Q: An exposed phenylalanine sits in a loop of this target, a GIY-YIG nuclease family protein from Bacteroidales. How does a 94-residue minibinder meet it?

The target is: MASLNMVGPYLLTEHEINANVEFGRIGNYAFGYLNDKGVFIVRYVGRSDTNLHTKIMLGLIDNKKNPAKYRYEWFKFSYADTPIEAYIKECKNYHDFGGDRGKLLNITHPDSPDNLIKCPFCQ

The starting design is: SVEAEKARLAREVRRGKREIAAVIRASARSGGEALAALQREFNATHFRIHQLYLSLLSLSDGPLEARYYAELEAFDAPMLRARQRMRRGLRASQ

A: That phenylalanine is F23, and binder H46, F47 and H50 gather around it. The binder's second and third helices also lie against the target helix bearing T54, M57, L58 and I61. All structures and binding effects here come from computation, not measurement. Each trial is compared with the reference, the best design so far.

Q: What do L64K and R83M, both in the third helix, do together?

A: The design ranks about the same, so neither is kept. Binder position 64 leaves target I61, and M83 lacks the arginine's hydrogen bonds to the backbone of target F23 and G24. The binder also shifts, and the contacts do not explain why these losses are tolerated.

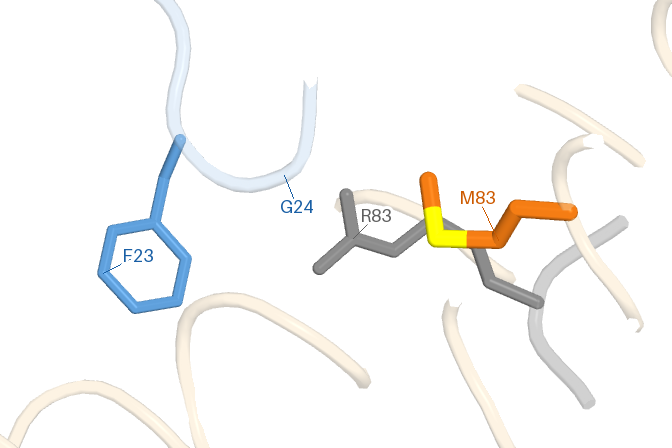
R83M beside target F23 and G24, with the old side chain gray, the new one orange and target residues blue. In every panel, a dashed line is a polar contact in that particular model; a bond that most other predictions lack is treated as absent in the text.

Q: And R83V alone?

A: It ranks lower. The variant cannot be placed reliably, so its contacts are unknown. Valine cannot supply arginine's hydrogen bonds, but neither can methionine, so its short, branched shape may be the trouble.

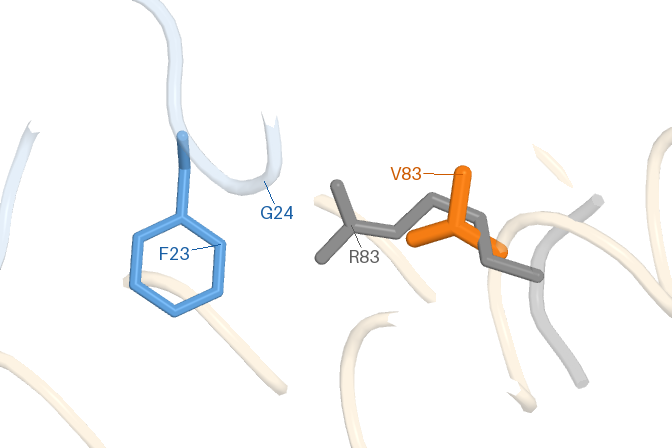
R83V near target F23 and G24.

Q: What about D76Y, in the same helix?

A: This is predicted to weaken binding. Binder D76 rests against target N51, while the tyrosine variant has no dependable placement. A large ring may fit poorly where a small carboxylate meets this polar loop.

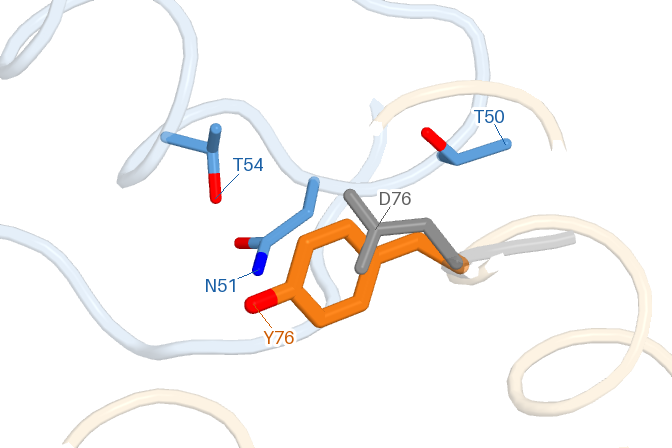
D76Y with target T50, N51 and T54.

Q: How does S60E, in the loop between those binder helices, fare?

A: It ranks worse. Binder S60 hydrogen-bonds to target K65 through both backbone and side chain. Glutamate might seem a natural partner for lysine, but its length may spoil that close arrangement; the variant's position is too uncertain to tell.

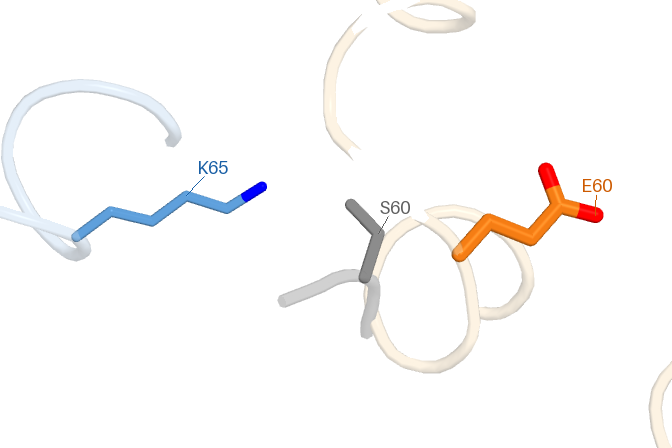
S60E near target K65, with the variant laid onto the earlier design's pose.

Q: Does L54I, in the second helix, change anything?

A: It ranks far higher and becomes the reference. Leucine touches target M57, L58 and I61, whereas isoleucine touches only M57 and I61. Branching nearer the backbone perhaps seats it better on this hydrophobic patch, though the contacts alone do not account for so large a gain.

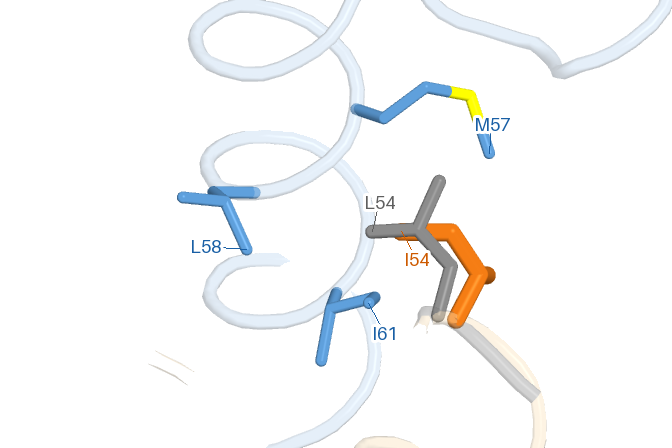
L54I against target M57, L58 and I61.

Q: With I54 in place, what comes of Y69M plus D76K?

A: The result is expected to be a far weaker binder, and its placement is unclear. In the reference, binder Y69 lies on target L58 and hydrogen-bonds to D62, while binder D76 touches target N51 and hydrogen-bonds to T54. Methionine removes the hydroxyl and lysine reverses a charge, so either could be responsible.

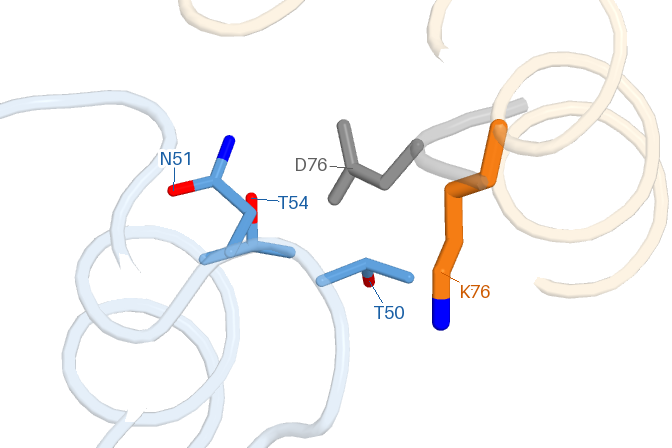
D76K with target T50, N51 and T54.

Q: What happens with S58R and L80Y?

A: The pair ranks better, and both carry forward. Binder S58 only grazes target I61 and K65, but arginine forms a salt bridge with target E14, despite the nearby positive charge of target K64. Binder Y80 keeps leucine's contacts with target I26 and T50, offering them a broader surface. Binder E65 also meets target K65. Neither substitution can take the credit alone.

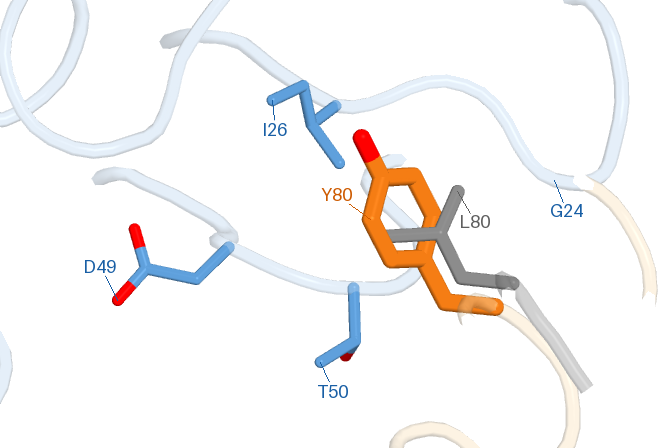
L80Y among target G24, I26, D49 and T50.

Q: And L57I, in the second helix?

A: It is predicted to strengthen binding and joins the reference. Both side chains contact target I61, so the visible differences lie elsewhere: binder H50 now reaches target H53, and binder R83 settles against target G24. A subtle reseating of the helices may underlie the gain.

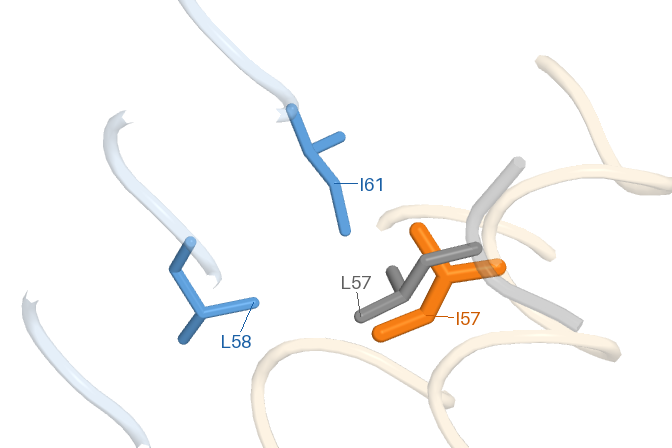
L57I beside target L58 and I61.

Q: Suppose I54L is combined with R83W?

A: That design ranks lower. Binder L54 regains target L58, but W83 has no lasting contact where arginine meets target G24. Binder H50 also loses target H53 and M57, and binder Q51 loses its hydrogen bond to target E14. This agrees with the earlier preference for isoleucine, although tryptophan may contribute.

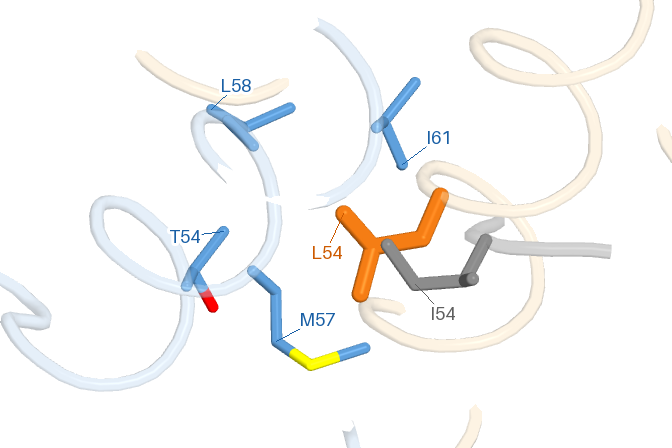
I54L with target T54, M57, L58 and I61.

Q: What does R58Y do?

A: The ranking is essentially unchanged, and arginine stays. Tyrosine gives up the salt bridge to target E14 but lies against target I61 and K64, with a backbone hydrogen bond to K65. Those contacts, and relief from the neighboring positive charge, plausibly offset the loss.

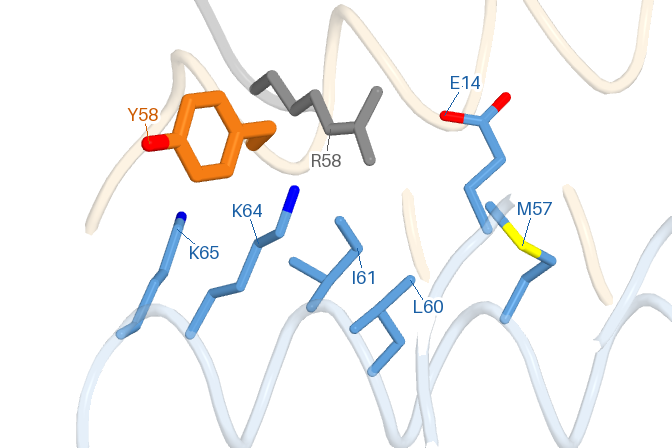
R58Y among target E14, M57, L60, I61, K64 and K65.

Q: How about R83T?

A: It ranks far worse. Threonine fails to keep arginine's contact with target G24, while binder H50 parts from target H53 and binder Y69 stops packing against target D62. As with valine, a short, branched side chain seems ill suited to reaching this target loop.

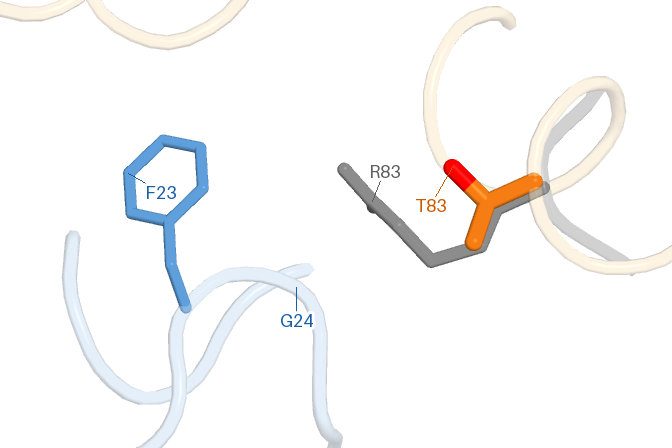
R83T near target F23 and G24.

Q: What follows from L72T, in the third helix?

A: It ranks level with the reference, which keeps leucine. Binder L72 leans on target T54, and threonine touches target L58 instead. One small contact apparently stands in for another.

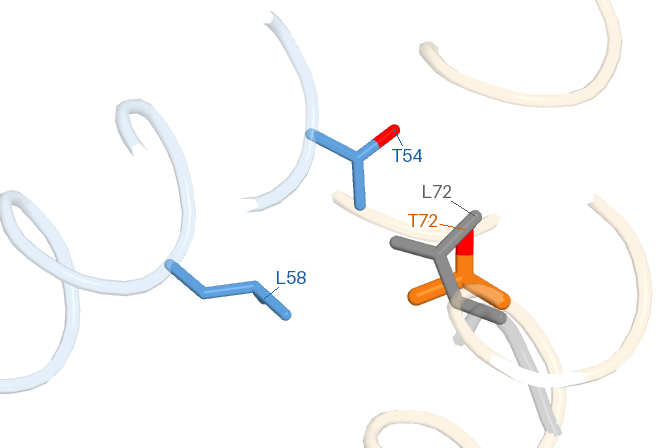
L72T beside target T54 and L58.

Q: And a trial pairing A77Y with R83T?

A: Binding is predicted to weaken greatly. Binder A77 hardly reaches target T50, and tyrosine makes fuller contact, but T83 again loses target G24. Binder D76 also loses its hydrogen bond to target N51. Since R83T alone ranks far worse, it probably drives the result, and the added ring does not rescue it.

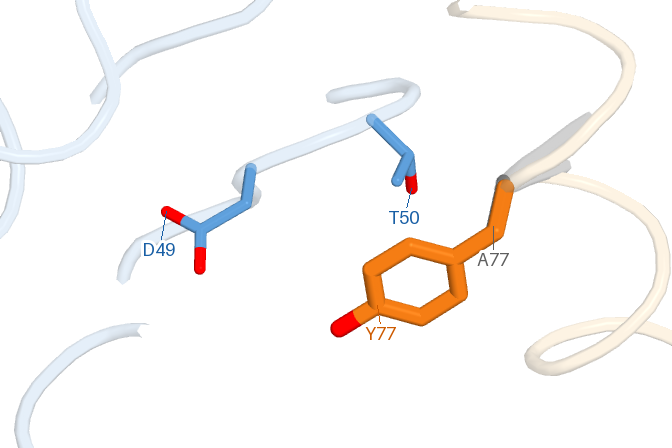
A77Y next to target D49 and T50.

Q: What about R87L, a turn beyond binder R83?

A: It ranks much the same and is not kept. Arginine only brushes target R25, and leucine finds no stable partner, which suggests a peripheral position. The hydrogen bond from binder D76 to target N51 disappears here too, without evident cost.

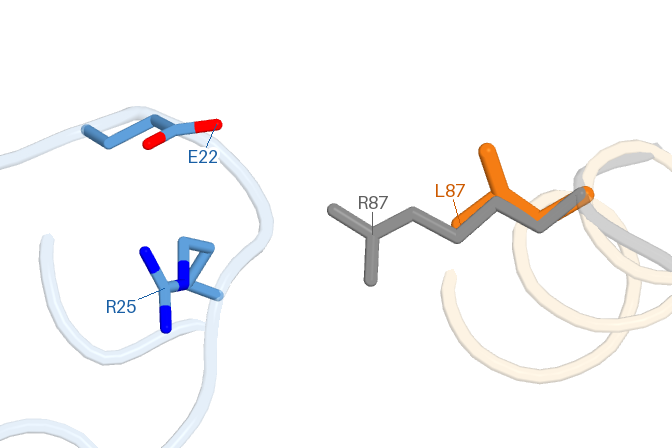
R87L near target E22 and R25.

Q: How does L72Y compare?

A: This variant is expected to be a weaker binder. Tyrosine keeps the contact with target T54 and adds a hydrogen bond to it. However, binder H50 loses both its packing and its hydrogen bond there, and binder Q51 lets go of target E14. The larger ring may compete with the histidine, as threonine does not.

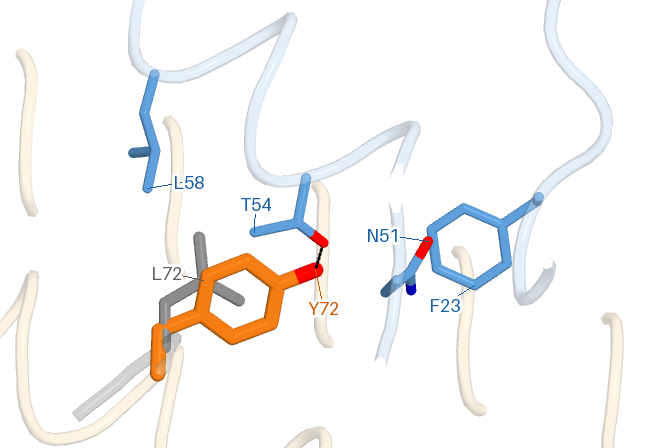
L72Y with target F23, N51, T54 and L58.

Q: What is the effect of H50Y with Y80V?

A: The design ranks lower. Binder Y50 still touches target F23, H53 and M57, but leaves T54 and hydrogen-bonds to H53 instead. Binder V80 keeps target T50 and loses I26, and the bond between binder Q51 and target E14 goes too. Either substitution could be the cause.

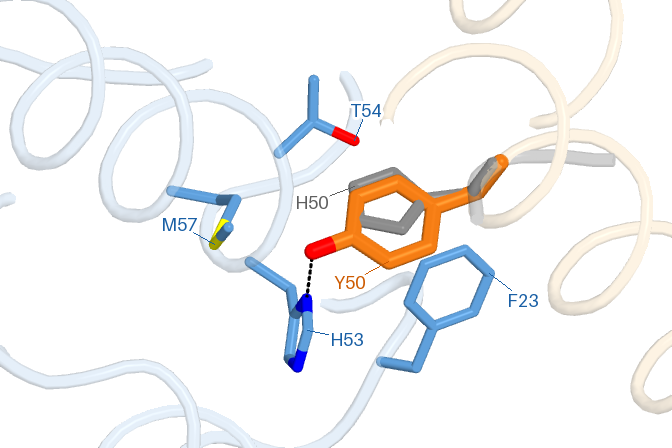
H50Y among target F23, H53, T54 and M57.

Q: Which design stands highest overall?

A: The one carrying L54I, L57I, S58R and L80Y, which ranks far better than the start and has a confidently predicted interface.

Its sequence is: SVEAEKARLAREVRRGKREIAAVIRASARSGGEALAALQREFNATHFRIHQLYISLIRLSDGPLEARYYAELEAFDAPMYRARQRMRRGLRASQ

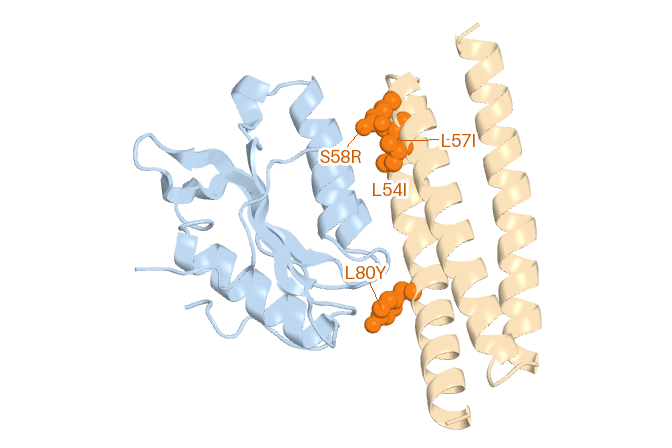
The whole final complex, with the target pale blue, the binder pale orange and side chains that differ from the start as orange spheres.

Q: So what does this target want from a binder?

A: The predictions favor isoleucine at binder positions 54 and 57, against the hydrophobic patch formed by target M57 and I61. Each helps as a single substitution, 54 most. Binder H46, F47 and H50 cover target F23 with rings, though the first two go untested, and H50 also hydrogen-bonds to target T54.

Around that core, the favored design has polar partners: binder Q51 for target E14, Y69 for target D62, D76 for target N51 and T54, and E65 and E73 for target K65 and K55. Binder R58 and Y80 help as a pair, with Y80 spanning target I26 and T50, and tyrosine serves about equally at 58. Binder position 83 appears to suit a long, flexible side chain such as arginine beside target G24.

The predictions disfavor valine or threonine at binder position 83, tyrosine at 72 or 76, and glutamate at 60. They also caution against adding a contact that displaces binder H50 from target T54.